The target was the cobalamin biosynthesis protein CbiX from a Gammaproteobacteria bacterium.

Target sequence: MRQFKSIIRCKLLNKIRKSLLIVAHGSRKKVSNIEIHQLANNISMKLKSFPIVEACFLEIAEPSIPQGIEICVQKGASEVLIMPYFLAAGRHVIEDIPNIVDNERVKYPGIAITSLPYFGSSPVIVDILKSLAENNI

Starting antibody Fv, numbered sequentially along each chain: VH: QVQLQESGPGLVKPSETLSLTCTVSGFTDDIYYWHWVRQAPGKGLEWLGVIYSDGATSYNTPFTSRLTISVDTSKNQFSLKLSSVTAADTAVYYCARSEDGALAHWGQGTLVTVSS VL: EIVLTQSPDFQSVTPKEKVTITCRASQSVLRRLHWYQQKPDQSPKLLIKHASELLSGIPSRFSGSGSGTDFTLTINSLEAEDAATYYCQQSLDYPRTFGQGTKLEIK

Modelled complex:
Amino acid sequence: MRQFKSIIRCKLLNKIRKSLLIVAHGSRKKVSNIEIHQLANNISMKLKSFPIVEACFLEIAEPSIPQGIEICVQKGASEVLIMPYFLAAGRHVIEDIPNIVDNERVKYPGIAITSLPYFGSSPVIVDILKSLAENNI
Amino acid sequence: QVQLQESGPGLVKPSETLSLTCTVSGFTDDIYYWHWVRQAPGKGLEWLGVIYSDGATSYNTPFTSRLTISVDTSKNQFSLKLSSVTAADTAVYYCARSEDGALAHWGQGTLVTVSS
Amino acid sequence: EIVLTQSPDFQSVTPKEKVTITCRASQSVLRRLHWYQQKPDQSPKLLIKHASELLSGIPSRFSGSGSGTDFTLTINSLEAEDAATYYCQQSLDYPRTFGQGTKLEIK
């Protein structure tokens, strides 16, 4: 009876990797896009269950949403959670991001691609705004 | 101002490897997206692949088994190798740099003929 | 793969006329579409990026419009030097793709 327990355990531990993909609008102002990359990096340092955290952009800047998903997949993601980093549910949140994500699911049938509710829809944002307003009075 | 110049042999025998170098000058930042594009005589533009600042590559689907793009930052060069060439690989080869996805800077192009 | 289809393939045009070239994408590319001019024996030259942003040094007779799947390049008053082949290209996804080209000739 051959034993491959240590190799099998290593392969099993590497089977499922979650990724978080932060989607921002994108800007010609490079400092704005750098802030989004910094946010992704800071989240990466805080999230235990997400070994992969990336930023991408709807317009102008790269990576685009498809490119961002590809980066996550190349890094070994089996799940990609899309976080729309938008304050309100405009055309981008309602139409553009879902349409792109639907096309990407066709390309990666073995990868679970899920859209989270957009950032601005979180009930916690009320508490954040309250705190910011009170700290500057 | 960014300038790009292709160099390499103009004639390659069938089944051999096509090898080209792009020399880059005049750029001022370390973030780069460098592309290879080709154009067969009388035909349209065909994107071959890209290399970006972290060394990652993306290749057009027909070329994934034959194409290698690499970079030598010490020489400000990036290169293309296309293995197992046929007459269908005869084209003008361009190197290009993208800015926000647009191919803003192009080399002059170099004709490579695949012939016995 | 995102297919770009240009129309027309070829057009013979009188100087001073308005020329319209279209590019249709097989899926939305948002505004990640770019236009190039290529004269015989020359490299392509970027004219317009992100659907409508005219590059510095390009004559103002060139303009671009559209988003999503339908895009237009317009030359308002054609000049003899505008005889060339024009290409659209998308940068939403890999592989990057080009339209098949539109050749403009002067009558």
């Amino acid at each position: 009876m051959r034993q491959f327990k240590s190799i099998i355990r290593c392969k099993l531990l590497n089977k499922i990797r979650k990724s978080l993909l932060i989607v921002a609008h994108g800007s010609r102002k490079k400092v704005s896009n750098i802030e989004i990359h910094q946010l992704a990096n800071n989240i990466s340092m805080k999230l235990k269950s997400f070994p992969i955290v990336e930023a991408c952009f709807l317009e102008i800047a790269e990576p685009s949403i498809p490119q961002g998903i590809e980066i996550c997949v190349q890094k070994g993601a089996s799940e990609v959670l899309i976080m729309p980093y938008f304050l309100a549910a405009g055309r981008h949140v309602i139409e553009d991001i879902p349409n792109i994500v639907d096309n990407e699911r066709v390309k990666y049938p073995g990868i679970a691609i899920t859209s989270l509710p957009y950032f601005g829809s979180s009930p916690v944002i009320v508490d954040i705004l309250k705190s910011l307003a009170e700290n500057n009075i | 101002q960014v300038q790009l110049q292709e160099s390499g042999p103009g004639l390659v025998k069938p089944s051999e490897t096509l090898s080209l170098t792009c020399t880059v000058s005049g750029f001022t930042d370390d973030i780069y997206y460098w592309h290879w594009v080709r154009q067969a005589p009388g035909k349209g533009l065909e994107w071959l692949g890209v290399i970006y600042s972290d060394g990652a590559t993306s290749y057009n689907t027909p070329f994934t088994s034959r194409l290698t793009i690499s970079v030598d930052t010490s020489k400000n060069q990036f290169s293309l190798k296309l293995s197992s060439v046929t007459a269908a690989d005869t084209a003008v080869y361009y190197c290009a740099r993208s800015e926000d996805g647009a191919l803003a800077h192009w080399g002059q192009g170099t004709l490579v003929t695949v012939s016995s | 793969e995102i297919v770009l289809t240009q129309s027309p393939d070829f057009q013979s045009v009188t100087p001073k006329e308005k020329v319209t070239i279209t590019c249709r994408a097989s899926q939305s590319v948002l505004r990640r579409l770019h236009w190039y001019q290529q004269k015989p024996d020359q490299s392509p030259k970027l004219l317009i990026k992100h659907a409508s942003e005219l590059l510095s040094g390009i004559p103002s007779r060139f303009s671009g419009s559209g988003s999503g799947t339908d895009f237009t390049l317009t030359i308002n008053s054609l000049e003899a030097e505008d005889a060339a082949t024009y290409y659209c290209q998308q940068s939403l996804d890999y592989p990057r793709t080009f339209g098949q080209g539109t050749k403009l000739e002067i009558k």

All structures and effects on binding described here came from a prediction model and are plausible estimates, not measurements.

The first mutant, light R32S/L92W, was predicted to bind more weakly than the starting design. Light R32 had hydrogen-bonded to the backbone of target F57, L58, I60 and A61 and rested against E59 and S64, whereas serine made no lasting contact. Light W92 kept the leucine's backbone hydrogen bond to target S64 and its contact with P66, and added packing against S64 and I100. The antibody also shifted, bringing CDR-H2 against target I71, Q74 and K75. Loss of the arginine network was the likelier cause, although the substitutions were not tested separately. Neither was kept.

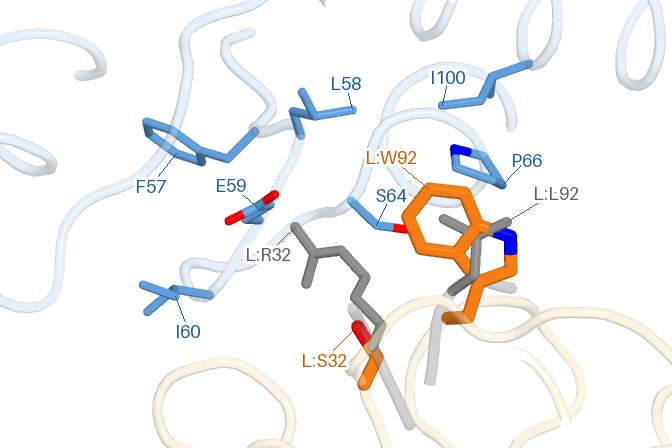
Light R32S/L92W is shown with target F57 to I60, S64, P66 and I100, with old side chains in gray, new ones in orange and target residues in blue. Dashes in these pictures mark polar contacts in a single prediction; the text goes by what most predictions agree on, which may be fewer bonds.

Combining heavy A56Y with light L92F was predicted to improve binding, and this mutant became the best design so far. In CDR-H2, heavy A56 had made no stable contact, while tyrosine hydrogen-bonded to target E70 and lay against E70, I71 and Q74 on a helix. In CDR-L3, light F92 preserved the leucine's contacts with target S64 and P66 and also reached I100. Further hydrogen bonds linked heavy T57 to target Q74 and heavy S98 to target E62. Both larger side chains plausibly covered more nonpolar surface, but the gain could not be assigned to either alone.

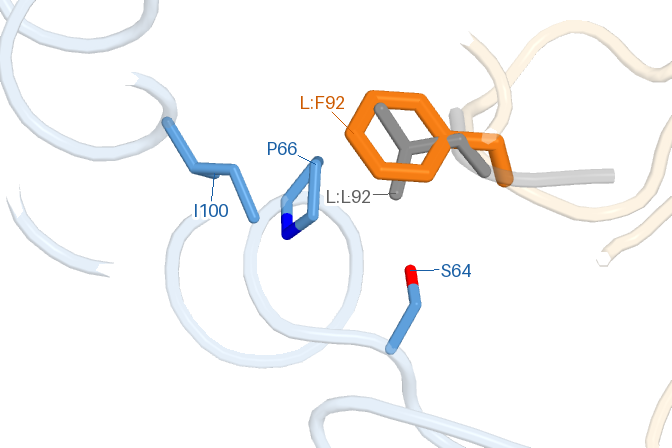
Light L92F is shown with target S64, P66 and I100.

On that background, the predicted effect of heavy Y56L was positive, and the substitution was carried forward. Leucine gave up the tyrosine's hydrogen bond to target E70 and its packing against E70 and Q74, but stayed against I71. Meanwhile, heavy S58 formed a hydrogen bond to target E70. A compact aliphatic side chain may have suited the isoleucine better, while the nearby serine took over the polar role.

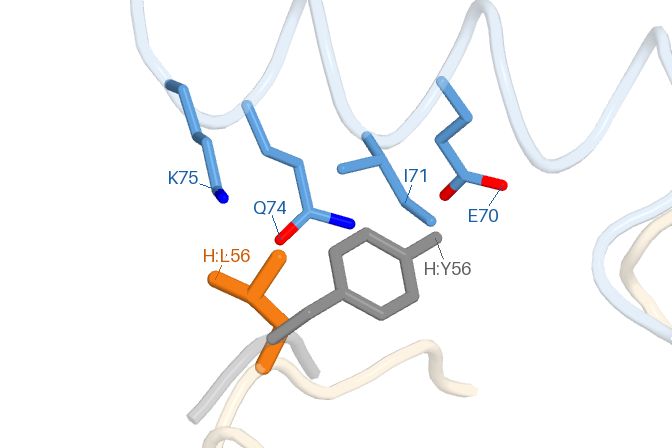
Heavy Y56L is shown with target E70, I71, Q74 and K75.

Heavy S58Y together with light Y94R was predicted to impair binding and was not retained. Heavy Y58 exchanged the serine's hydrogen bond to target E70 for one to Q74 and leaned on both residues. Light R94 remained against target Q67, as the tyrosine had been, and added a salt bridge to E70. However, hydrogen bonds were lost between heavy T57 and target Q74, heavy S98 and target E62, and light R96 and target Q67. The new side chains may have disturbed the surrounding polar network more than their own contacts could offset, though their separate effects were unknown.

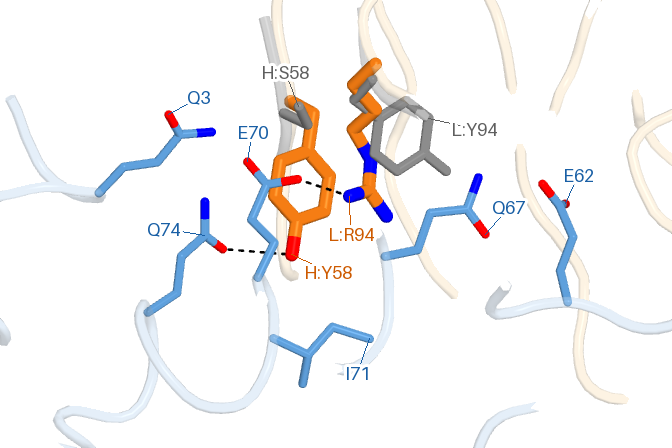
Heavy S58Y and light Y94R are shown with target E62, Q67, E70, I71 and Q74.

Heavy D100E, in CDR-H3, was predicted to be neutral, leaving the best design so far unchanged. Like aspartate, glutamate touched target I60, and its extra methylene let it form a salt bridge with R28. At the same time, light R32 lost its hydrogen bond to the backbone of target I60, so the gain and loss may have cancelled.

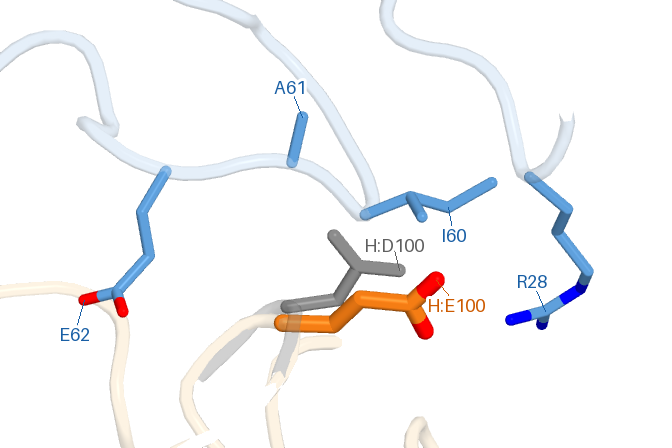
Heavy D100E is shown with target R28, I60, A61 and E62.

The light F92N mutant was predicted to bind more weakly, and phenylalanine stayed. Asparagine maintained the backbone hydrogen bond to target S64 but lost the ring's packing against P66 and I100. Because no other substitution was involved, this suggested that the nonpolar patch rewarded coverage by a hydrophobic side chain, which a short polar amide could not supply.

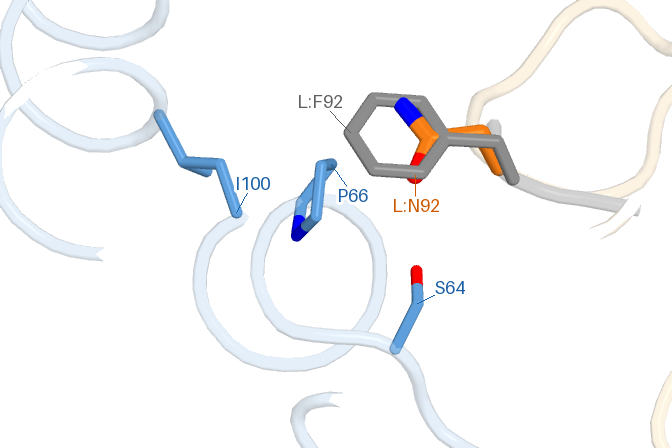
Light F92N is shown with target S64, P66 and I100.

Heavy Y32N/Y52K was predicted to be strongly deleterious and was discarded. Heavy position 32 had no consistent target contact as either tyrosine or asparagine. Heavy Y52 had rested on target I71, and lysine did not replace that contact. A hydrogen bond from light R96 to target Q67 also gave way to a backbone hydrogen bond between light S91 and the same residue. These modest changes did not explain the size of the effect. One or both tyrosines may have supported the shape of the heavy-chain loops.

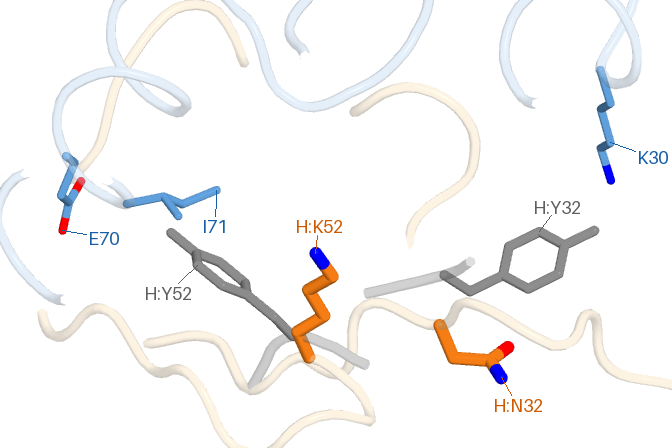
Heavy Y32N/Y52K is shown with target K30, E70 and I71.

Light Y94N was predicted to boost binding and gave a new best design so far. The tyrosine had packed against target Q67, whereas asparagine hydrogen-bonded to E70. Light S91 gained a backbone hydrogen bond to target Q67, and light D93 no longer lay close to the like charge of target E70. The small, neutral amide probably fitted this polar, acidic site better. That apparently outweighed losing the contact of heavy Y52 with target I71 and the hydrogen bond from heavy S98 to target E62.

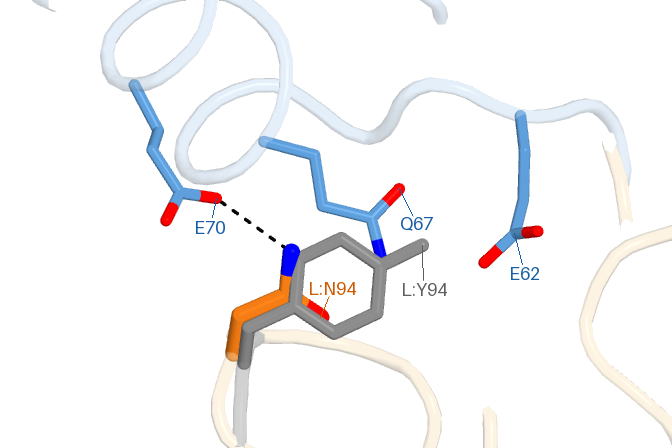
Light Y94N is shown with target E62, Q67 and E70.

At the adjacent position, light D93Y left predicted binding about the same and was not adopted. Aspartate had touched target P66 and formed a salt bridge with K107, but also sat near the negatively charged E104. Tyrosine removed both the attraction and the repulsion and packed against target P66 and K107. Added packing of light E53 against target R28 and light F92 against target S64 brought no evident net benefit.

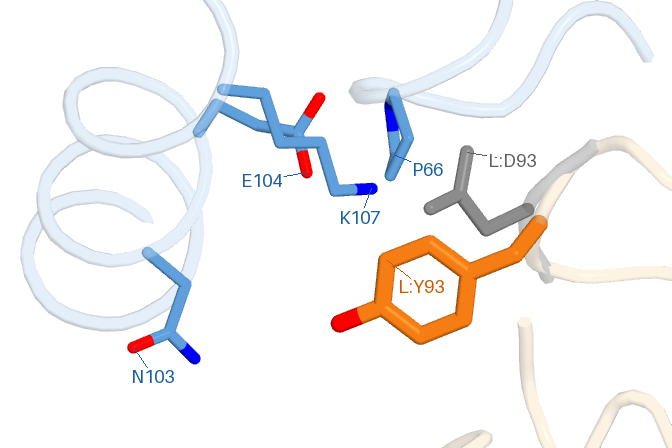
Light D93Y is shown with target P66, N103, E104 and K107.

The predicted effect of light H50V, in CDR-L2, was neutral, so histidine was retained. Its ring had lain against target I60, which the smaller valine only grazed. Elsewhere, heavy Y52 regained contact with target I71 and heavy S98 its hydrogen bond to target E62. Either the histidine contact contributed little or these changes compensated for it.

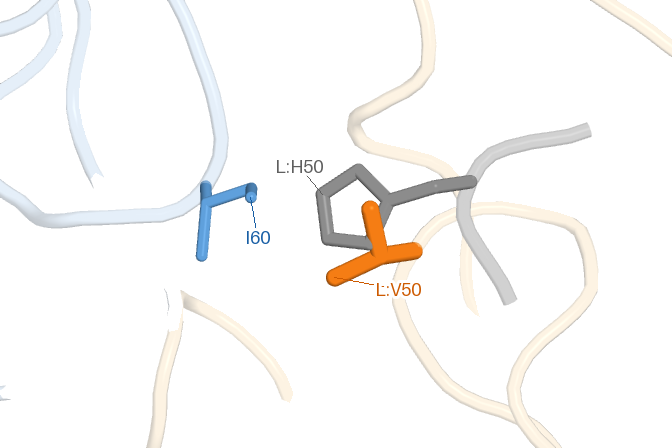
Light H50V is shown with target I60.

Light D93N was predicted to bind about as well as the best design so far and was not carried forward. Asparagine kept the contact with target P66 while shedding both the salt bridge to K107 and the unfavorable charge pairing with E104. Together with the tyrosine mutant, this suggested that the aspartate's opposing electrostatic interactions roughly balanced.

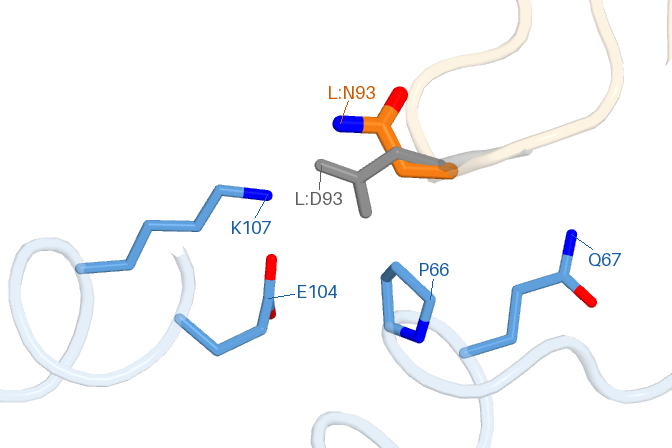
Light D93N is shown with target P66, Q67, E104 and K107.

Pairing heavy L56D with light R96L was predicted to diminish binding sharply, and neither substitution was kept. Heavy L56, which by this stage lay against target I71, Q74 and K75, became an aspartate with no persistent contact. Light L96 likewise made none, whereas arginine had formed a salt bridge with target E62. The antibody moved on the target, and the backbone hydrogen bond between light S91 and target Q67 disappeared. Placing a charge at a hydrophobic contact and removing an acidic residue's partner were both plausible causes, but their shares could not be separated.

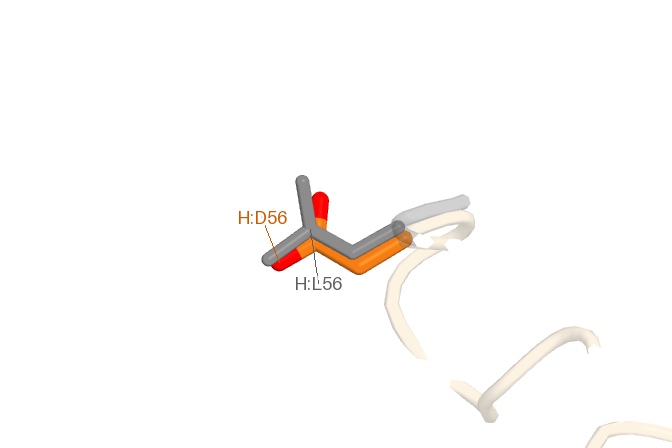
Heavy L56D is shown with the earlier antibody superimposed on the new pose and no target residue near enough to draw.

Light E53Q made no appreciable difference to predicted binding, and glutamate remained. The salt bridge to target R28 was reduced to a glancing contact with glutamine. That ion pair therefore seemed to contribute little, as is common when water competes for both charges.

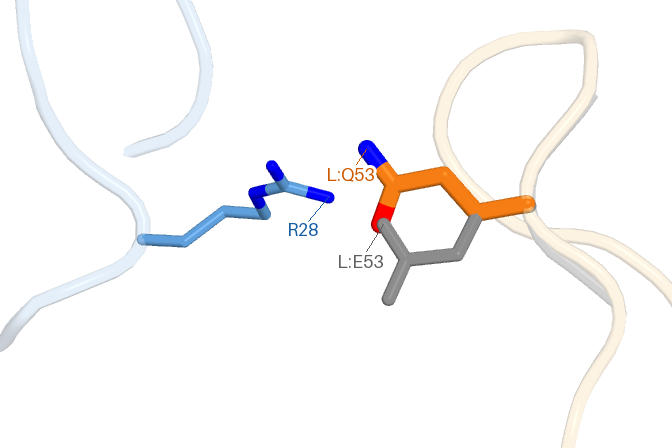
Light E53Q is shown with target R28.

Heavy D100E, now tested in the presence of light N94, was again predicted to be neutral and was not adopted. Aspartate had contacted target I60 and A61, while glutamate contacted I60 and formed a salt bridge with R28. Light R32 once more lost its hydrogen bond to the target I60 backbone, pointing to the same trade-off in both backgrounds.

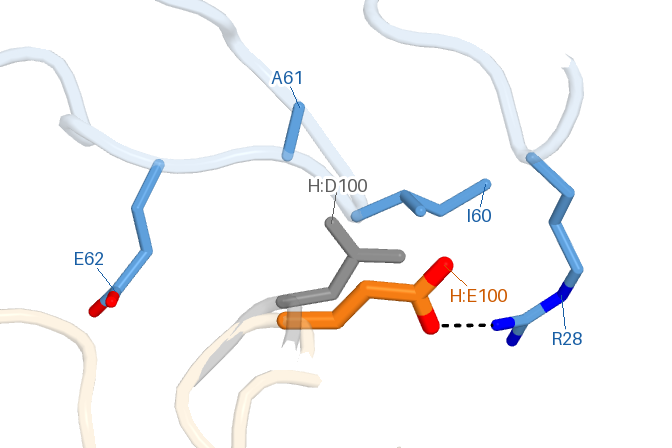
Heavy D100E is shown beside target R28, I60, A61 and E62.

The best design overall carried heavy A56L and light L92F/Y94N. It was predicted to bind much more tightly than the starting design, and its interface was modelled with confidence.

Final sequence: VH: QVQLQESGPGLVKPSETLSLTCTVSGFTDDIYYWHWVRQAPGKGLEWLGVIYSDGLTSYNTPFTSRLTISVDTSKNQFSLKLSSVTAADTAVYYCARSEDGALAHWGQGTLVTVSS VL: EIVLTQSPDFQSVTPKEKVTITCRASQSVLRRLHWYQQKPDQSPKLLIKHASELLSGIPSRFSGSGSGTDFTLTINSLEAEDAATYYCQQSFDNPRTFGQGTKLEIK

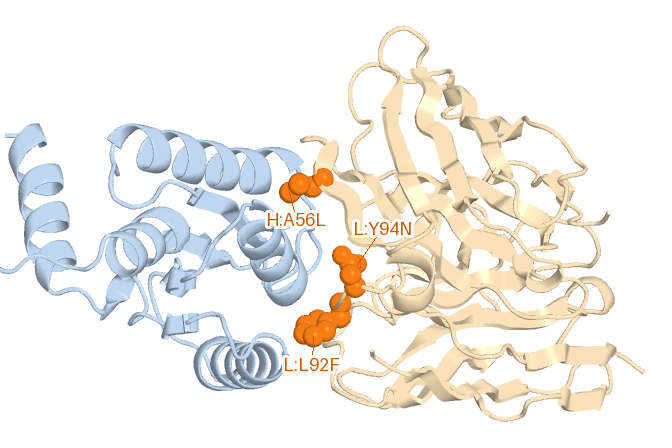
The whole final complex is shown with the target in pale blue, the antibody in pale orange and the side chains that differ from the start as orange spheres.

Taken together, the predictions favored a binder that held both the target segment from F57 to S64 and the adjoining helical surface. Arginine at light 32 bonded to the backbone of that segment, and arginine at light 96 paired with target E62. Both appeared worth preserving, although each was replaced only alongside another substitution. On the helical surface, the preferred residues were a large hydrophobe such as phenylalanine at light 92 over target P66 and I100, leucine at heavy 56 against target I71, and a small neutral hydrogen-bonding residue, asparagine, at light 94 beside target E70. Heavy D54, T57 and S58 supplied supporting polar contacts with target K75, Q74 and E70, respectively.

Light 50, 53 and 93 and heavy 100 tolerated the substitutions tried, and adding a salt bridge to target R28 offered no predicted advantage. The predictions argued against a short polar residue at light 92. On the evidence of paired substitutions, they also disfavored an acid at heavy 56, removal of either anchoring arginine, joint replacement of heavy Y32 and Y52, and tyrosine at heavy 58 combined with arginine at light 94.